# Side-chain replacements in a nanobody modelled against HmuV

The surface covered by the nanobody was a largely hydrophobic patch of the hemin import ATP-binding protein HmuV from an unclassified Marinobacterium. It comprised the exposed faces of several strands, an adjoining helix and nearby loops, and included some acidic side chains. All structures and effects described here came from computational prediction, and none was confirmed by experiment.

Target sequence: MPVHPFKRHKVSVILQAYDVDLFGHFSELSQSLSKFNLDPDMNVSSLLLQAGHSSGADEVLFESRSERVKTQLLLESILQRPFKTLSRGERQRVQLACDLVSRPNEPSLILIEEPCTAMDAEFKRRTVELLRSFKEEGYAVVVTLQEASLASRMGDYFYLLGTQDSVVEGDHSVLTVAHLRQLFEVEVESAEPTEEGYPQFTVSGSSF

Starting nanobody (VHH, 112 residues): EVQLVESGGGLVQAGGSLRLSCVASGITFSLIFMAWYRQPPGNERDWVATIVAGYAFYADSVKGRFTVSRDNAKNTLYLQMNSLEPEDTATYYCWDQIRRIWGQGTLVTVSS

Residues were numbered sequentially along each chain, without an antibody numbering scheme. Every replacement was made in the binder, and each step was built on and compared with the reference, meaning the best design up to that point.

## 1. Gly54 to Arg

As a result of replacing Gly54 with Arg in CDR2, much of the predicted affinity toward the target was lost. The glycine had only grazed target Tyr159, and the variant could not be placed reliably on the target. A long, charged side chain may not have fitted here, or the loop may have needed the backbone freedom of glycine. The starting design remained the reference.

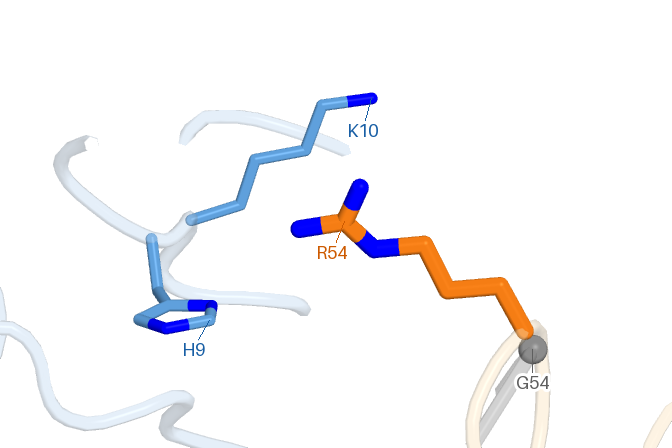
Gly54 to Arg, overlaid on the earlier pose near target His9 and Lys10, with the old side chain in gray, the new one in orange and target residues in blue. Only one of the repeated predictions is pictured each time, with dashes for its possible hydrogen bonds; the text counts only contacts that most of the models share.

## 2. Phe33 to Asn

The predicted affinity of the Phe33 to Asn variant decreased sharply. In CDR1 of the reference, the phenyl ring lay against target Phe23, Phe26 and Leu29, whereas the variant yielded no dependable binding geometry. A small polar amide was probably a poor substitute in this hydrophobic cluster, where it would cover less surface and find few hydrogen-bond partners. Phe33 was retained.

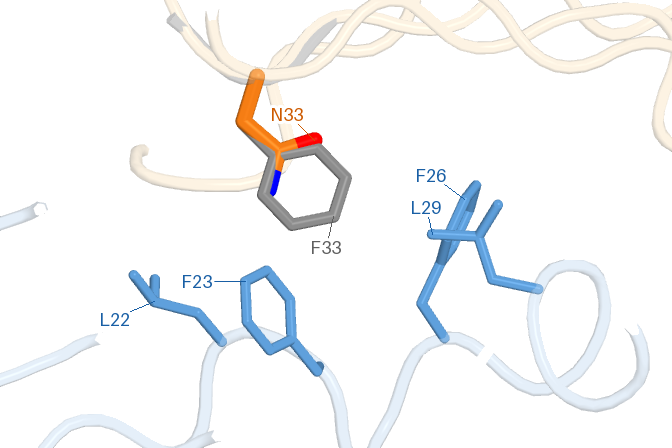
Phe33 to Asn, overlaid on the earlier pose with target Leu22, Phe23, Phe26 and Leu29.

## 3. Ala35 to Tyr

When introduced into CDR1, Ala35 to Tyr impaired predicted binding. The alanine had rested against target Phe26, and the tyrosine kept that contact while also reaching target His25. Elsewhere, binder Gln97 gained a hydrogen bond to the backbone of target Asp21, and binder Ile32 lost its contact with target Val167. The added contacts did not account for the decline, though the bulky ring may have disturbed the surrounding fit. The replacement was discarded.

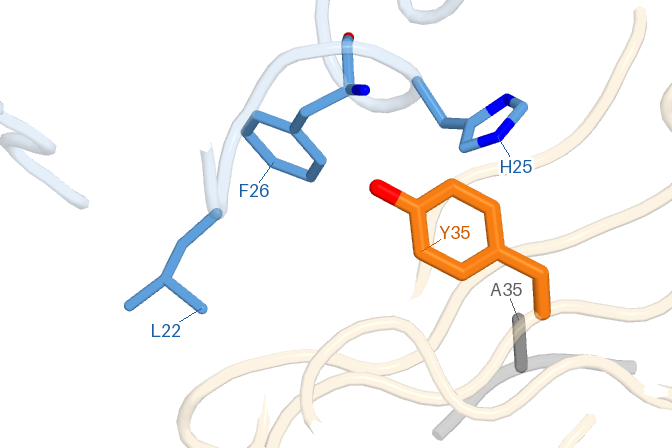
Ala35 to Tyr, shown with target Leu22, His25 and Phe26.

## 4. Tyr55 to Arg

The Tyr55 to Arg variant was predicted to bind far worse and was dropped. The CDR2 tyrosine had covered target Leu109, Ala140 and Val142, all nonpolar strand residues. With arginine, no trustworthy model of the complex emerged. A broad aromatic ring presumably suited this patch better than a flexible, charged side chain that would be costly to bury.

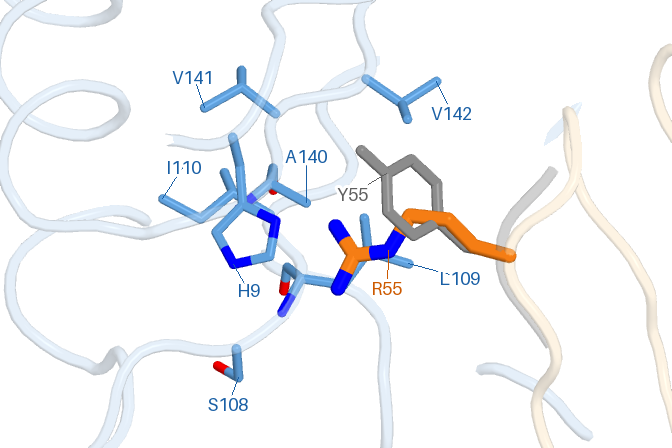
Tyr55 to Arg, overlaid on the earlier pose with target residues including His9, Leu109, Ala140 and Val142.

## 5. Phe33 to Asn and Thr50 to Val

Phe33 to Asn combined with Thr50 to Val appeared to impair predicted binding severely. In the reference, both Phe33 and the CDR2 residue Thr50 touched target Phe26 and Leu29, but the position of the double variant was uncertain. Asn33 alone had been similarly damaging in step 2, so the result showed only that Val50 did not rescue it. Neither replacement was kept.

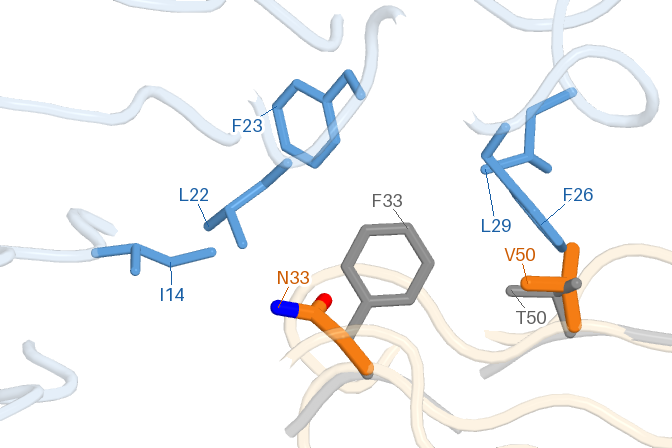
Phe33 to Asn and Thr50 to Val, overlaid on the earlier pose with target Ile14, Leu22, Phe23, Phe26 and Leu29.

## 6. Ser30 to Phe

In the calculations, Ser30 to Phe in CDR1 appeared to be roughly neutral for binding. The serine had contacted target Val167 and formed a hydrogen bond with target Glu169. Phenylalanine gave up that bond but spread across target Leu161, Asp165, Ser166 and Val167, while binder Ile27 settled against Asp165. The wider coverage may have offset the lost polar interaction. The reference was unchanged.

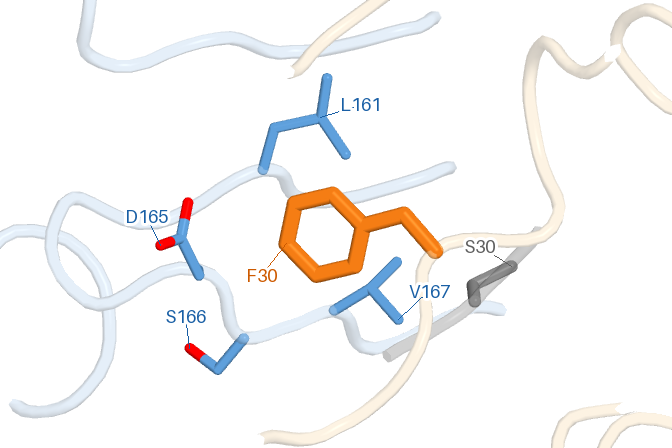
Ser30 to Phe, with the old binder overlaid on the new pose beside target Leu161, Asp165, Ser166 and Val167.

## 7. Thr50 to Ser

With Thr50 replaced by Ser, predicted affinity was essentially neither gained nor lost. Lacking the methyl group of threonine, serine still touched target Phe26 but no longer reached target Leu29. Binder Ala53 gained a backbone hydrogen bond to target Tyr159, binder Gln97 met Phe26, and binder Ile32 parted from target Val167. The methyl group therefore seemed dispensable, or these rearrangements compensated for it. Thr50 stayed in the reference.

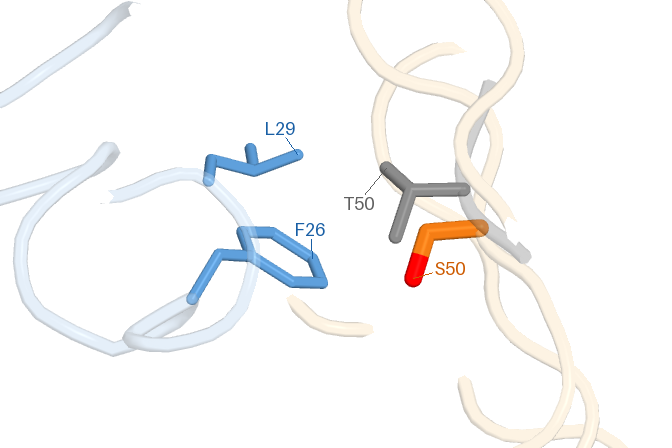
Thr50 to Ser, shown with target Phe26 and Leu29.

## 8. Tyr55 to His

The computed affinity of the Tyr55 to His variant decreased. Histidine kept the contact with target Leu109 and added one with target Phe6, but left target Ala140 and Val142. Binder Ile32 also lost touch with target Val167. The smaller, more polar ring probably covered the nonpolar strand surface less well than tyrosine, although the penalty was milder than with arginine. Tyr55 was retained.

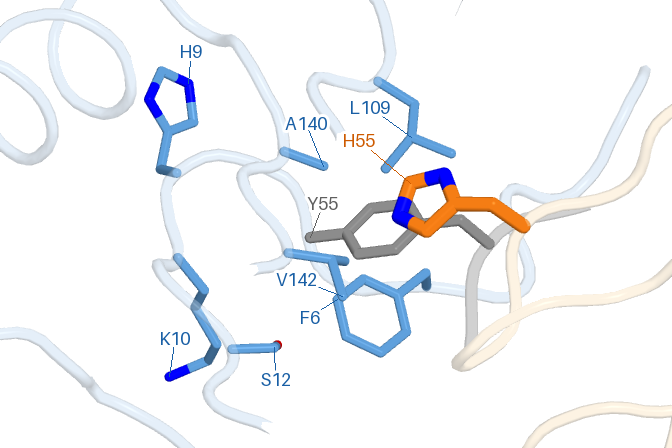
Tyr55 to His, shown with target residues including Phe6, Leu109, Ala140 and Val142.

## 9. Ile27 to Val

When introduced into CDR1, Ile27 to Val had no clear effect on predicted binding. Isoleucine had made only marginal contact with target Asp165, and valine sat more firmly against it. An aliphatic side chain offers little to a carboxylate, which may explain why the closer approach brought no benefit. The replacement was not carried forward.

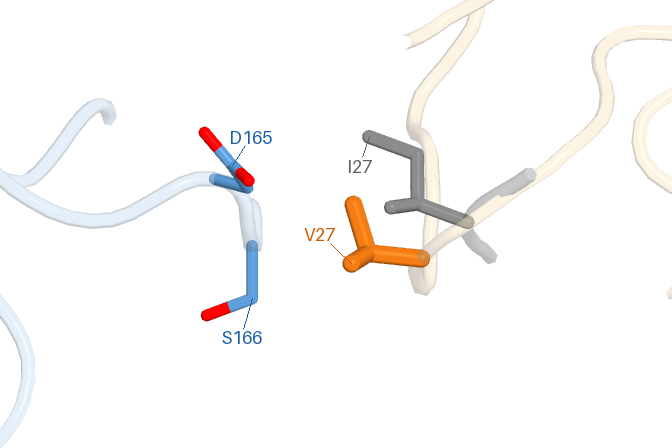
Ile27 to Val, shown with target Asp165 and Ser166.

## 10. Thr50 to Ile

The Thr50 to Ile variant showed no appreciable gain or loss in predicted binding. Isoleucine maintained the contact with target Leu29 but not with target Phe26, and binder Tyr55 picked up a contact with target Lys7. Together with step 7, this suggested that position 50 tolerated both a smaller polar and a larger nonpolar side chain. The starting design remained the reference.

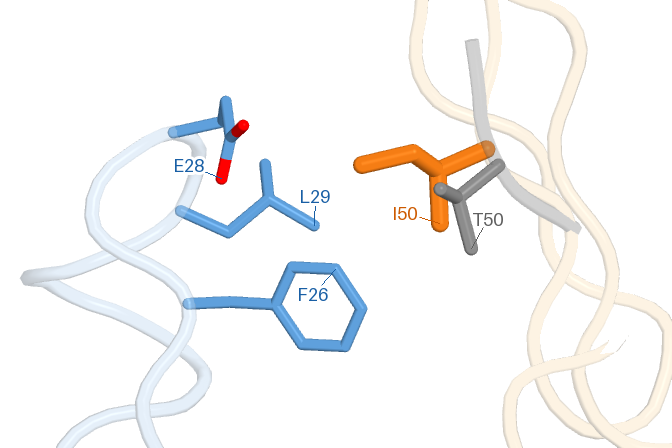
Thr50 to Ile, shown with target Phe26, Glu28 and Leu29.

## 11. Phe29 to Ser

Phe29 to Ser in CDR1 appeared to improve predicted binding. The phenylalanine had made no consistent contact with the target, whereas the serine lay against target Val167. Removing the large ring may have allowed the loop to settle closer to that strand. This variant became the reference.

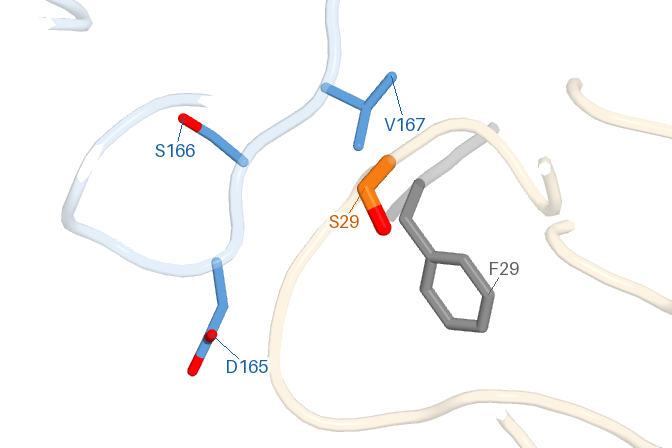
Phe29 to Ser, shown with target Asp165, Ser166 and Val167.

## 12. Ser30 to Asp and Phe57 to Trp

In the calculations, Ser30 to Asp together with Phe57 to Trp appeared to compromise binding heavily. Ser30 had touched target Val167 and hydrogen-bonded to target Glu169, while Phe57 in CDR2 had rested on target Leu29 and Leu109. The variant had no well-defined placement. Aspartate could have been repelled by Glu169, and tryptophan could have been too large for its site, but the two effects were not separated. The Ser29 design remained the reference.

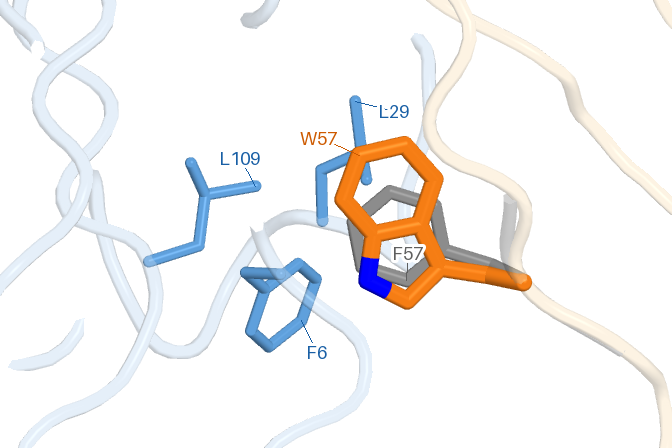
Phe57 to Trp, overlaid on the earlier pose with target Phe6, Leu29 and Leu109.

## 13. Ile32 to Leu

As a result of replacing Ile32 with Leu in CDR1, predicted affinity was gained. In the reference, isoleucine contacted target Ile14 and Tyr159, and leucine kept both while extending to target Val167. Binder Ser30 also formed a backbone-to-backbone hydrogen bond with Val167, binder Phe33 reached target Leu22, and binder Ile98 met target Asp165. The two side chains are isomers, so the benefit probably arose from shape, with the more distal branch of leucine fitting the strand surface better. Leu32 joined Ser29 in the new reference.

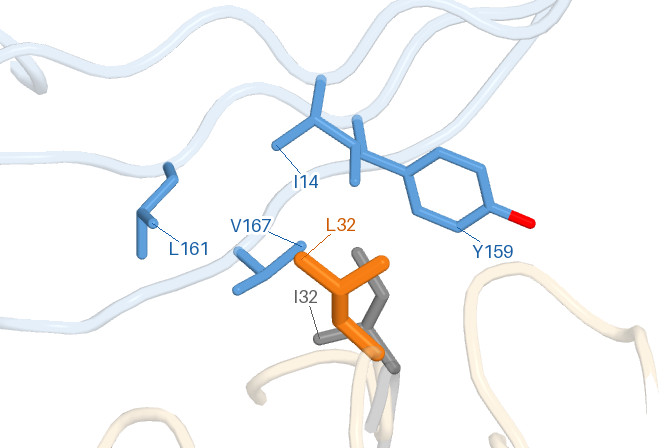
Ile32 to Leu, shown with target Ile14, Tyr159, Leu161 and Val167.

## 14. Val52 to Leu and Gln97 to Lys

The predicted affinity of the variant carrying Val52 to Leu and Gln97 to Lys increased. In CDR2, valine had touched only target Phe23, while the longer leucine also reached target Leu29 and Leu111. In CDR3, glutamine had merely brushed target Phe26, whereas lysine lay against that ring and formed a salt bridge with target Glu28. Binder Thr50 gained a hydrogen bond to Glu28 as well. Fuller hydrophobic packing and charge pairing were both plausible contributors, but neither replacement was tested alone. Both entered the reference.

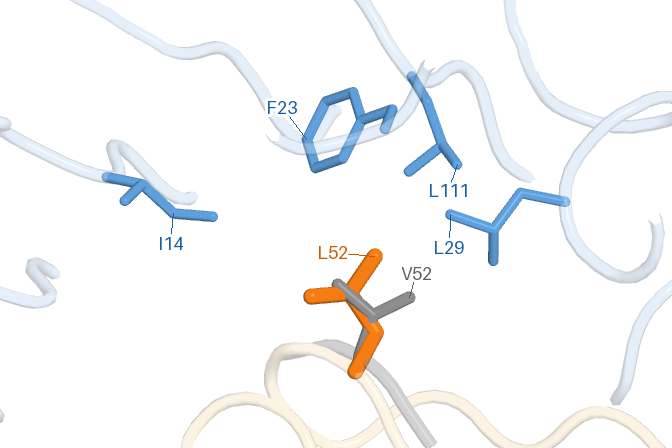
Val52 to Leu, shown with target Ile14, Phe23, Leu29 and Leu111.

## 15. Leu52 to Ile and Tyr55 to Trp

When introduced together, Leu52 to Ile and Tyr55 to Trp greatly impaired predicted binding. Isoleucine lost target Phe23 and Leu29 and only skimmed Leu111. Tryptophan kept target Phe6, Leu109 and Ala140 but lost Val142. The binder shifted on the target, breaking the hydrogen bonds from binder Thr50 to target Glu28 and from binder Arg70 to target Tyr159. Binder Ala53 also left Val142, although binder Phe33 gained contact with Phe23. Either the altered branching or the larger ring could have caused the displacement, and both replacements were discarded.

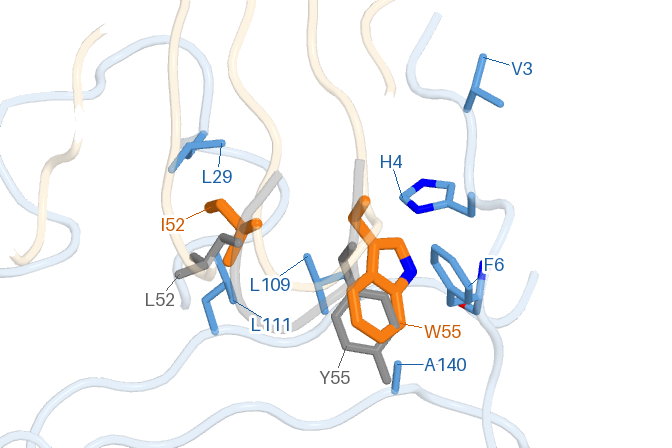
Leu52 to Ile and Tyr55 to Trp, shown with target residues including Phe6, Leu29, Leu109, Leu111 and Ala140.

## Final design and preferences of the target

The best design was that of step 14, which carried Phe29 to Ser, Ile32 to Leu, Val52 to Leu and Gln97 to Lys. It was predicted to bind far better than the starting nanobody, and its interface was modelled with confidence.

Final sequence: EVQLVESGGGLVQAGGSLRLSCVASGITSSLLFMAWYRQPPGNERDWVATILAGYAFYADSVKGRFTVSRDNAKNTLYLQMNSLEPEDTATYYCWDKIRRIWGQGTLVTVSS

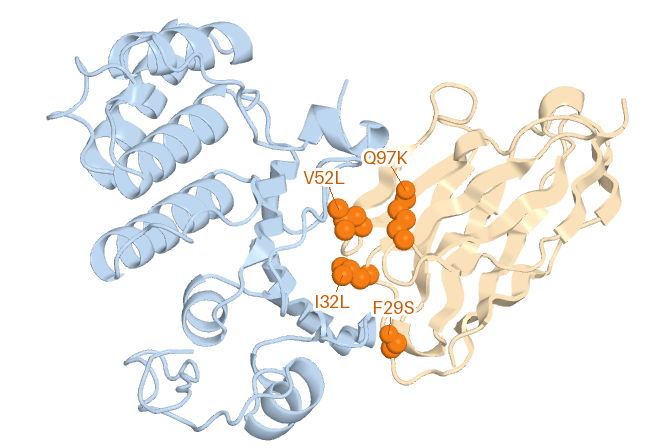
The whole final complex, with the target in pale blue, the binder in pale orange and the side chains that differ from the start as orange spheres.

The predictions favored closely fitted hydrophobic and aromatic side chains at the center of the interface. Binder Phe33 covered target Leu22 and Phe26, and binder Tyr55 covered target Phe6, Leu109, Ala140 and Val142. Leucine suited binder position 32, against target Ile14, Tyr159 and Val167. It was also the residue at position 52 in the best design, against target Phe23, Leu29 and Leu111, although its separate contribution was not established.

Around this core, the models favored a small serine at binder position 29, which in the final design hydrogen-bonded to the backbone of target Val167. The acidic target residues were met by polar or positive partners: binder Lys97 and Thr50 at Glu28, and binder Ser30, Arg70 and Asn72 at Glu169. Binder positions 27, 30 and 50 tolerated some variation without a predicted gain.

The predictions argued against Asn at binder position 33, Arg or His at 55, Tyr in place of Ala35 and Arg in place of Gly54. They also disfavored Asp30 with Trp57 and Ile52 with Trp55, each assessed only as a pair. Overall, they favored side chains that matched the shape of the nonpolar surface without crowding it, supported by polar groups that complemented the target's carboxylates.